# A minibinder beside an exposed tryptophan

A tryptophan sits in a loop near the C-terminus of our target, an ADP-ribosyl cyclase/cyclic ADP-ribose hydrolase. Next to its broad ring lie a largely hydrophobic β-sheet and a helix, and together they form the site for a 69-residue minibinder.

Target sequence: MASNKRSSSSHAENFDVFVSFRGADTRNGFTNHLFAALQRKGVVAFKDDQTIEKGDFLEPELLYAIEGSQVFIVVFSKDYASSTWCMKELTKIVEWVEETGRSLLPIFYDVTPSEVRKQTGEFAKAFDEHEERFKDDLKMVKKWRAALKTCSDRCGWDVQNK

Starting binder: RRRRFRRRRRRRRRRRRRRGRLRRIILLFELLQAIYEAFRRYGDSSGLGKIEEYIRKFWRLIKEYLASQ

A model of the two together, with the target as the first chain:
């Protein structure tokens, strides 16, 4: 009975920040330093580490972490959009942020906001592949493009309105 | 007596909202500092200008809040 009451599972955790990133681009450099800095400040961060391949569905634990997080950091990098996991995760983050008004901080690591918003450069290549691979579900791919645009447009994080 | 109770409840709610807002501003300031530190150590300089802008905005908000106390 005590173990069922305890929030030893991920369902009861609240996070100060949820960090979405493409591990292959940033794990052993930028994001490692980011998490170390967050830890030094006592910020409770959820790290969505993509070292384990997931199926087509977001796990309930991931959805709980998104809903339990106060601020979202999204680290855009050259291969971010080529990851179907990142794109599905980002779509859920953007939906939640739009619903709740919580804060979203996009970071542009070796990419520009314009490249992300307009899906040019490496992002164009990623979406060429997605549109071919997922030609039976282009609505999903359109949602991914919209999420990128919304996230980079909302990077005009207005401190004075909050 | 009923008027006093209502005024106390309204003051308590406003105070709670102010503290919640301050906590969020401080959290965002700390997050931006952590991002800035990570960029200085490993990133290139392409993102630093935007981050510095936000850090200055959040620091100003904290100072304004403290001055209004």
């Amino acid at each position: 009975m005590a173990s069922n009451k305890r929030s030893s599972s991920s369902h009861a955790e609240n996070f100060d920040v949820f960090v979405s990133f493409r591990g292959a681009d940033t794990r052993n450099g930028f994001t490692n330093h980011l998490f170390a800095a967050l830890q030094r400040k006592g910020v409770v961060a959820f790290k969505d580490d993509q070292t384990i391949e997931k199926g087509d569905f977001l796990e309930p634990e991931l959805l709980y972490a998104i809903e339990g997080s106060q601020v979202f950091i999204v680290v855009f990098s050259k291969d971010y959009a080529s990851s179907t996991w990142c794109m599905k995760e980002l779509t859920k983050i953007v939906e939640w942020v739009e619903e709740t008004g919580r804060s979203l901080l996009p970071i542009f690591y070796d990419v520009t906001p314009s490249e992300v918003r307009k899906q040019t450069g490496e992002f164009a290549k990623a979406f060429d592949e997605h549109e071919e691979r997922f030609k039976d579900d282009l609505k999903m791919v359109k949602k991914w493009r919209a999420a990128l645009k919304t996230c980079s447009d909302r990077c005009g994080w207005d401190v004075q309105n909050k | 007596r009923r008027r006093r109770f209502r005024r106390r409840r309204r003051r308590r709610r406003r105070r709670r909202r102010r503290r919640g807002r301050l906590r969020r501003i401080i959290l965002l300031f700390e997050l931006l500092q952590a991002i800035y530190e990570a960029f200085r150590r490993y990133g290139d300089s392409s993102g630093l200008g935007k981050i510095e802008e936000y850090i200055r905005k959040f620091w100003r908000l904290i100072k304004e809040y403290l001055a209004s106390q």

All structures and binding outcomes here are predicted from models of the complex, and none is measured.

The binder's first helix lays Leu27, Leu28, Leu31, Ile35 and Phe39 along the target's sheet, while its second helix passes the tryptophan, Trp157. Substitutions always refer to the binder. Each candidate is built on the baseline, the best design so far, and compared with it.

## The edge of the sheet and the neighboring helix

The first candidate is Gly47Gln, in the binder's second helix, where the glycine makes no lasting contact with the target. Predicted affinity rises sharply, and this becomes the baseline. Gln47 hydrogen bonds to the backbone of target Phe108, and binder Asp44 no longer sits close to the similarly charged target Asp110. Both changes plausibly help, as may replacing a flexible glycine within a helix.

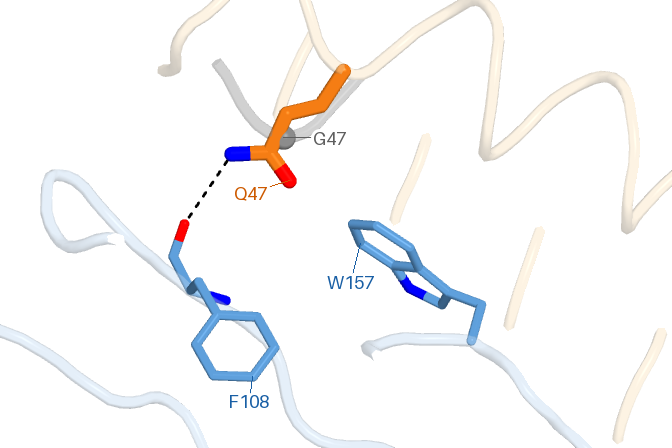
Gly47Gln near target Phe108 and Trp157, with the old side chain in gray, the new one in orange and target residues in blue. In every panel, a dashed line is a polar contact in that particular model; the description keeps to bonds found in a majority of the models.

Ala34Thr alters a small first-helix residue nestled against target Ala37, Leu38 and Lys41. The candidate is predicted to bind much more weakly. Threonine gains a hydrogen bond to Lys41, but binder Gln33 loses its own bond to that lysine. A branched, polar side chain probably fits poorly where the two helices come so close.

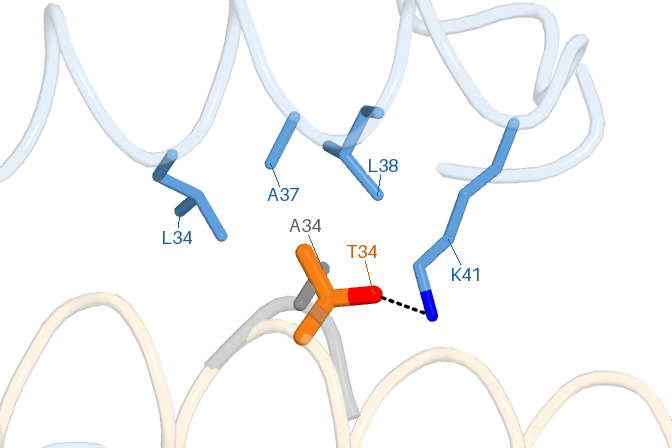
Ala34Thr with target Leu34, Ala37, Leu38 and Lys41.

Phe39Glu replaces a ring that touches target Phe30, Ile107 and Trp157. By the model, this design is far less likely to bind. Glutamate keeps only the Phe30 contact, and the bond from binder Gln47 to the target backbone disappears. The likely cost is twofold: less hydrophobic packing, and a charge placed among nonpolar groups.

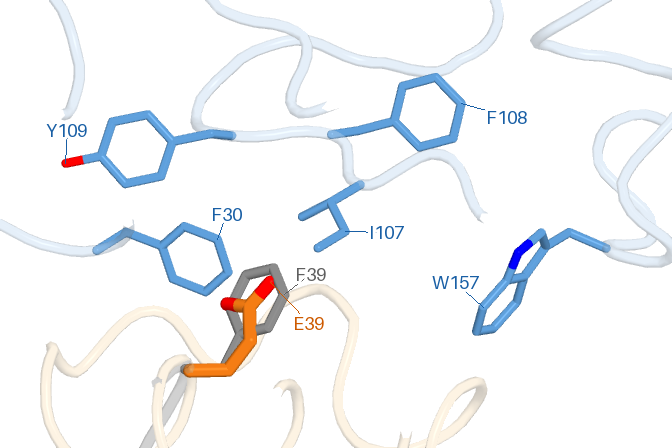
Phe39Glu with target Phe30, Ile107 and Trp157.

Next comes Ile35Leu/Tyr42Leu/Tyr54Met. In the baseline, Ile35 touches target Ile73, Ile107 and Trp157, while Tyr42 lies against target Gly29, Phe30 and His33. Tyr54 meets target Trp157 and Asp158 and hydrogen bonds to the tryptophan's backbone. Predicted affinity is essentially unchanged, so the baseline stays. Leu35 touches target Leu34 and Trp157, Leu42 keeps Gly29 and His33, and Met54 has no steady partner. The Gln47 bond goes too, but new contacts from binder Phe39 and Asp44 to target residues 158–160 may offset the losses.

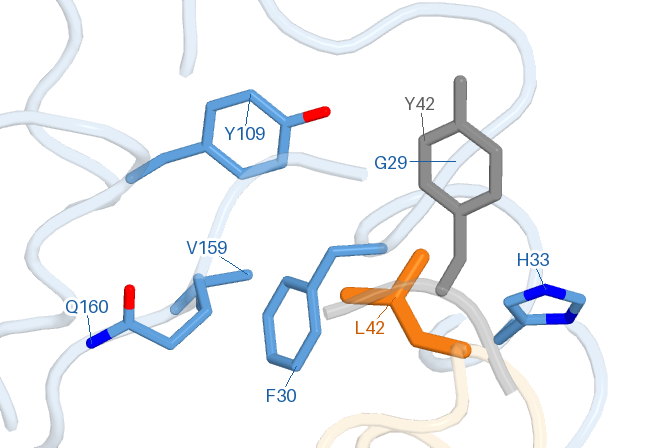
Tyr42Leu with target Gly29, Phe30, His33 and Tyr109.

## Across the sheet toward Trp157

Arg23Gln/Leu27Tyr/Ile35Val changes three first-helix residues. Arg23 has no regular partner, Leu27 rests against target Asp16, Val43 and Val71, and Ile35 spans target Ile73, Ile107 and Trp157. The combination is predicted to weaken binding greatly. The model cannot place the binder reliably, which leaves no contacts to interpret and no way to single out one substitution.

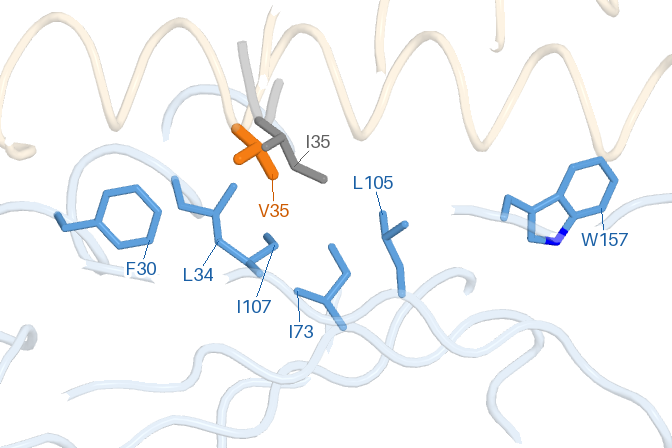
Ile35Val with target Ile73, Ile107 and Trp157.

Leu32Phe/Phe39Leu/Tyr54Met involves three residues that all touch target Trp157, with Phe39 also reaching Phe30 and Ile107, and Tyr54 reaching Asp158. Predicted affinity falls. Phe32 adds a contact with target Leu105, and Met54 stays beside the tryptophan without the tyrosine's hydrogen bond. Leu39, like the earlier glutamate, reaches only Phe30. Losing that ring is a plausible cause, though this candidate does not isolate it.

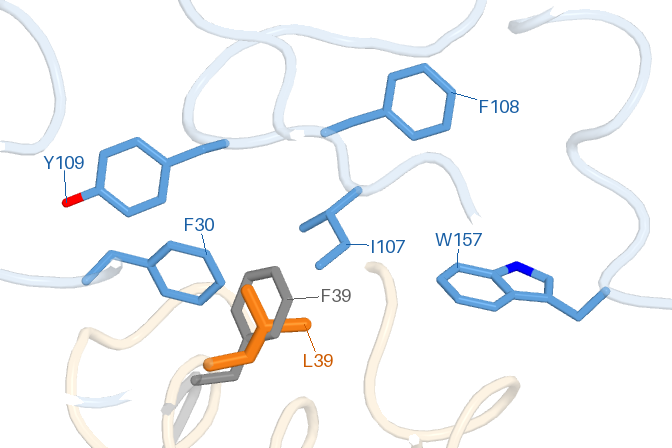
Phe39Leu with target Phe30, Ile107 and Trp157.

In the second helix, Ile51Thr changes a residue that leans on target Trp157. This candidate is predicted to bind far more weakly. Threonine makes no stable target contact, and binder Asp44 again approaches target Asp110. The smaller, more polar side chain probably gives less cover to the tryptophan and may also support the binder's own core less well.

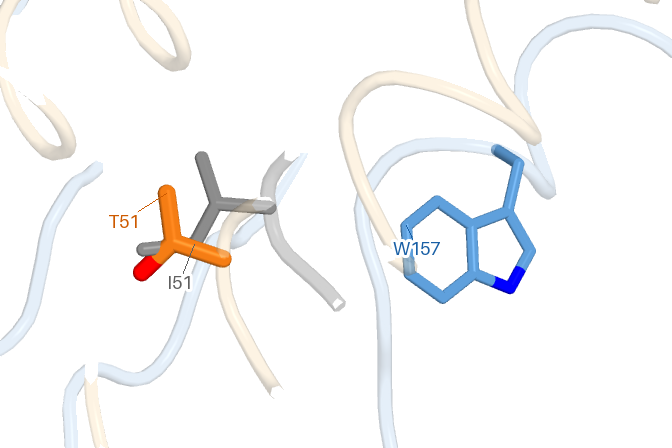
Ile51Thr beside target Trp157.

## Around Phe30 and His33

Tyr42Glu sits at the end of the first helix, where the tyrosine lies against target Gly29, Phe30 and His33. The substitution is predicted to strengthen binding and is carried forward. Glu42 keeps all three contacts and adds hydrogen bonds to target Tyr109 and the backbone of Phe30. The carboxylate finds polar partners here, which probably explains why it suits position 42 but not position 39.

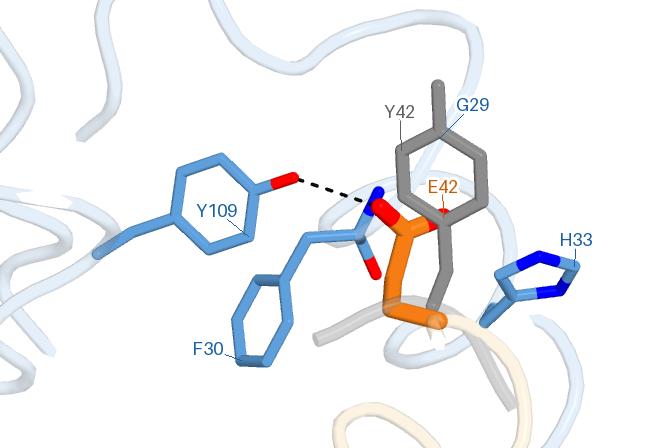
Tyr42Glu with target Gly29, Phe30, His33 and Tyr109.

One helical turn back, Ala38Val enlarges a residue tucked against target Phe30, His33 and Leu34. The model makes this design less likely to bind. Valine touches the same three residues, but binder Gln33, Glu37 and Glu42 each lose a contact. As at position 34, extra bulk seems to disturb the close fit between the helices.

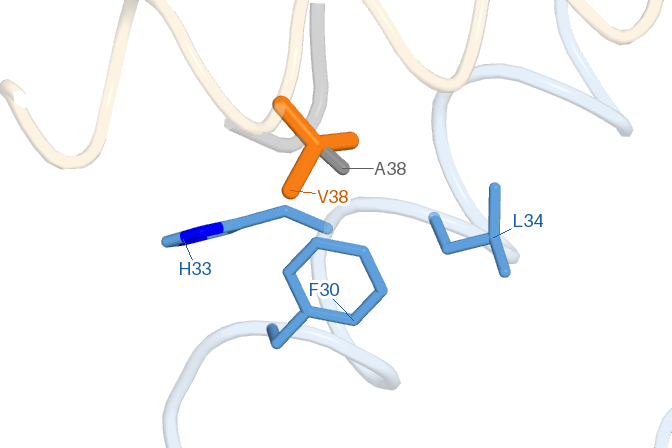
Ala38Val with target Phe30, His33 and Leu34.

## The sheet and its charged borders

Arg23Met/Leu28Gln/Ile35Met returns to the sheet. In this baseline Arg23 forms a salt bridge with target Asp16, Leu28 touches target Val71 and Leu105, and Ile35 meets target Ile73, Ile107 and Trp157. The result is predicted to bind more weakly. The salt bridge is gone, Gln28 trades its hydrophobic contacts for a hydrogen bond to target Ser103, and Met35 misses Ile73. Any of these could contribute.

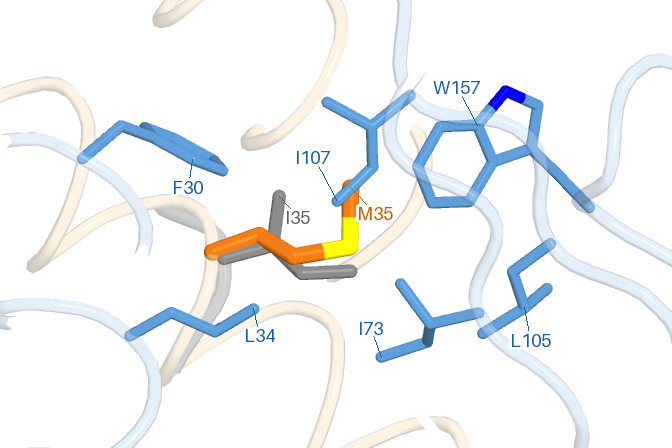
Ile35Met with target Ile73, Ile107 and Trp157.

Lys57Ser shortens a second-helix residue that forms a salt bridge with target Asp158. Predicted affinity holds about level, and the lysine stays. Serine has no steady partner, so the bridge appears dispensable, as exposed ion pairs often are. Binder Ile51 also loses touch with Trp157, suggesting that this contact alone does not explain the earlier Ile51Thr result.

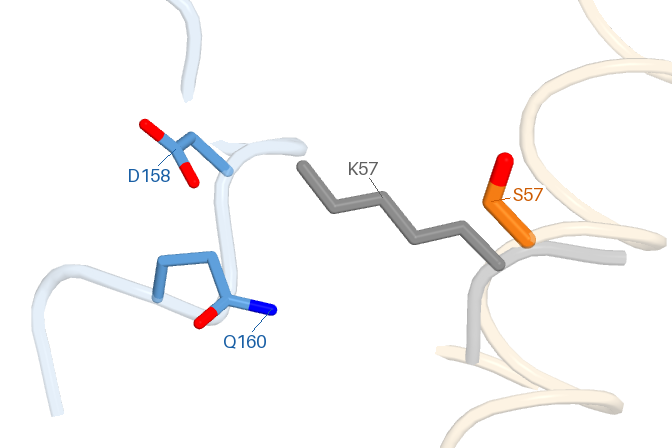
Lys57Ser near target Asp158 and Gln160.

Glu37Asp trims one methylene from a residue that touches target Ala37. There is no clear change in predicted binding, and the baseline is kept. Aspartate only grazes target Ala37 and Arg40, so this edge position probably contributes little through packing.

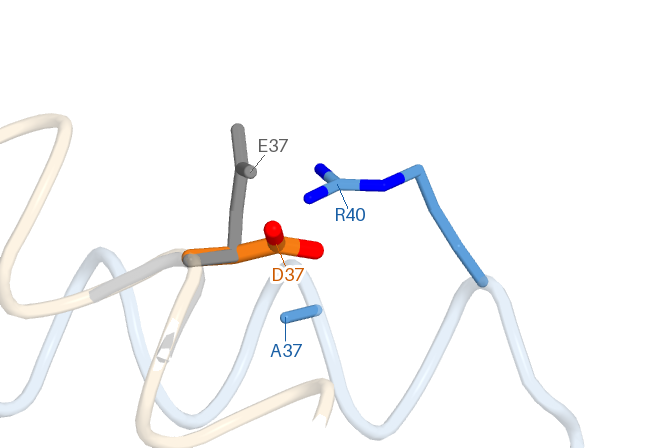
Glu37Asp with target Ala37 and Arg40.

## Trp157 and the Asp110 loop

Leu32Phe/Asp44Gln/Tyr54Met alters two residues that touch target Trp157, along with Asp44 in the loop between the binder's helices, which currently has no steady contact. This candidate is predicted to bind more tightly and becomes the baseline. Phe32 spans target Leu105 and Trp157, Met54 stays against the tryptophan, and binder Lys50 joins it there. Gln44 touches target Tyr109 and hydrogen bonds to Asp110, turning an occasional charge repulsion into a polar pairing. Binder Leu31 loses two contacts, and Glu42 loses its backbone bond.

The three substitutions share the credit. Two also appeared alongside Phe39Leu when predicted affinity fell, which hints at the value of Phe39 or Gln44, although the baselines differ as well.

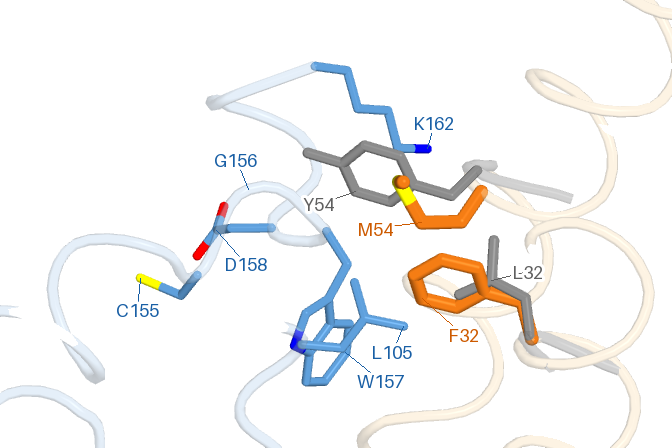
Tyr54Met and Leu32Phe with target Leu105, Gly156 and Trp157.

## The Val43 and Val71 patch

Leu27Tyr, this time alone, replaces the leucine lodged against target Asp16, Val43 and Val71. Predicted affinity drops steeply. Tyrosine touches Asp16 and hydrogen bonds to it, but loses both valines. The new bond apparently cannot make up for the lost hydrophobic fit, and this substitution could account for much of the earlier Arg23Gln/Leu27Tyr/Ile35Val result.

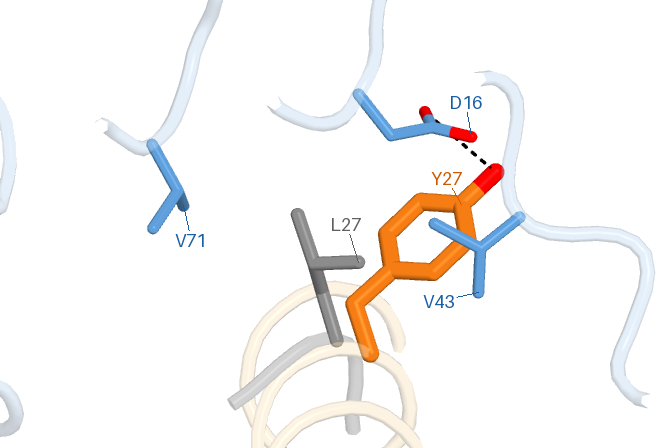
Leu27Tyr with target Asp16, Val43 and Val71.

Next door, Leu28Ile reshapes a residue that touches target Val71. By the model, it is about as likely to bind as the baseline, which stays. Isoleucine only brushes target Val71 and Ser103, while binder Leu31 regains target Ile73. This position seems to tolerate a change of hydrophobic shape.

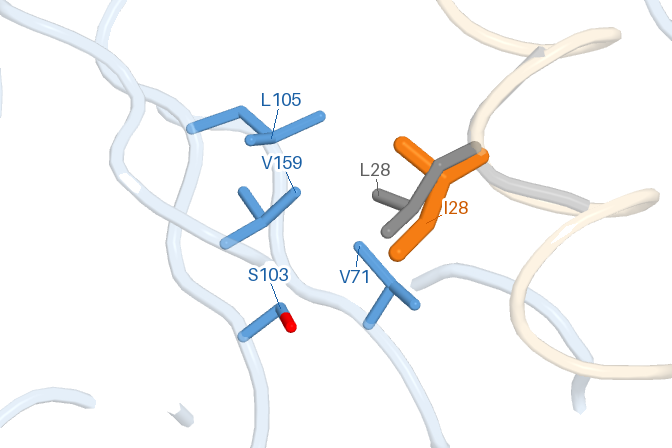
Leu28Ile with target Val71, Ser103 and Leu105.

Leu27Val/Glu30Asp/Ile35Val shortens three side chains. Leu27 has its three usual partners, Glu30 lies along target Lys41 and Val43, and Ile35 touches target Ile107. Together they are predicted to weaken binding substantially. The binder shifts on the target: Val27 keeps only Val43, Asp30 keeps only Lys41, and Val35 meets target Phe30 instead. Binder Leu31, Gln33 and Glu37 lose contacts too. The shorter set probably cannot hold the helix in its former position, though no one substitution is isolated.

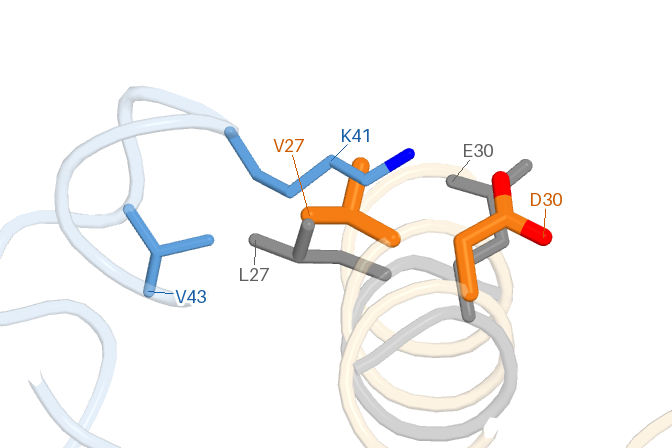
Leu27Val and Glu30Asp with target Lys41 and Val43, with the old binder overlaid on the new pose.

Leu27Trp/Ala34Gln/Lys50Gln changes the same leucine, the alanine against target Ala37 and Leu38, and the lysine beside target Trp157. This design is much less likely to bind, by the model, and no dependable binding arrangement emerges. Crowding at positions 27 and 34 would fit the earlier single substitutions, but there are no contacts to confirm it.

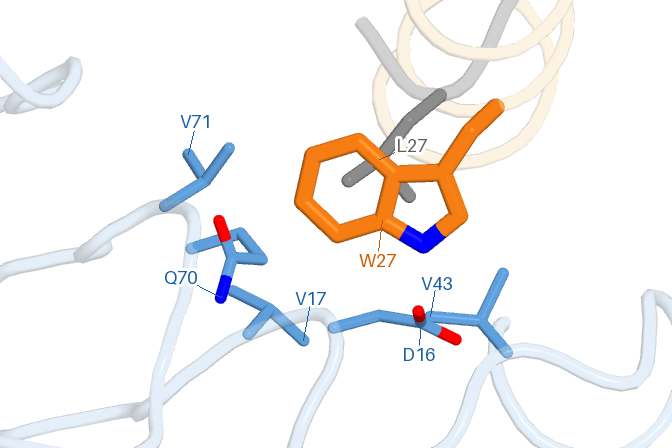
Leu27Trp near target Asp16, Val43 and Val71, with the variant overlaid on the earlier design's pose.

## The second helix at Trp157

Met54Phe puts a ring in place of the methionine resting against target Trp157. Predicted affinity falls, so methionine stays. Phenylalanine touches both Gly156 and Trp157 of the target, but binder Lys50 loses its contact with the tryptophan. The rigid ring may displace that neighbor. Tyrosine occupied this position in earlier baselines, so the result is no general rule against aromatics here.

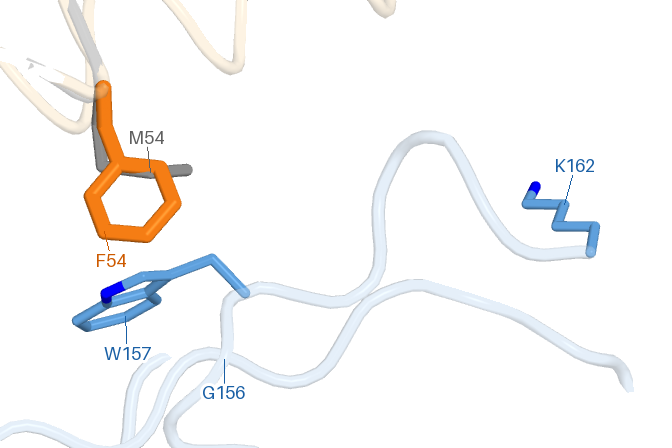
Met54Phe with target Gly156, Trp157 and Lys162.

## What this target wants from a binder

The best design carries Leu32Phe/Tyr42Glu/Asp44Gln/Gly47Gln/Tyr54Met. It is predicted to bind far more tightly than the starting binder, and its interface is modeled with confidence.

Final binder: RRRRFRRRRRRRRRRRRRRGRLRRIILLFELFQAIYEAFRREGQSSQLGKIEEMIRKFWRLIKEYLASQ

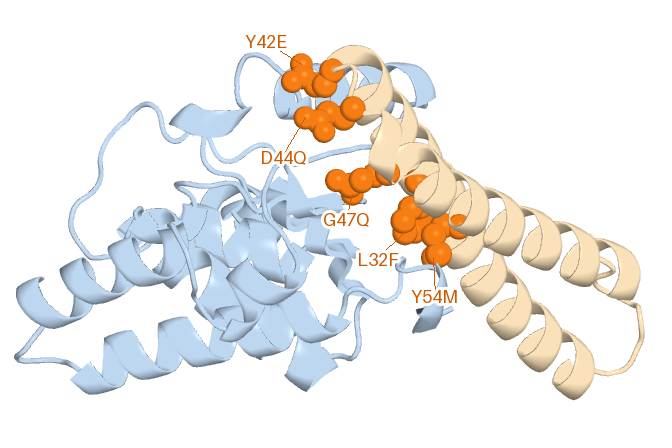
The final complex, with the target in pale blue, the binder in pale orange and side chains that differ from the start as orange spheres.

The predictions favor a closely fitted hydrophobic stripe on the binder's first helix. That means leucine at 27 against target Val43 and Val71, and phenylalanine at 39 against target Phe30 and Ile107. Binder Leu31 and Ile35 fill the stretch between, though neither is tested alone, and position 28 accepts leucine or isoleucine. Where the binder meets the target's helix, alanine is favored at both 34 and 38.

Around target Trp157, the models favor isoleucine at binder position 51, with Phe32 and Met54 supported as part of a combination. At the polar edge, they favor side chains that reach a hydrogen-bonding partner: binder Gln47 to the backbone of target Phe108, Glu42 to target Tyr109 and, within that same combination, Gln44 to target Asp110. Binder positions 37 and 57 appear more forgiving.

The predictions argue against a large ring at 27, added bulk at 34 or 38, a charge at 39, threonine at 51 and phenylalanine in place of Met54. On this target, new hydrogen bonds appear to help when the hydrophobic fit around them is preserved.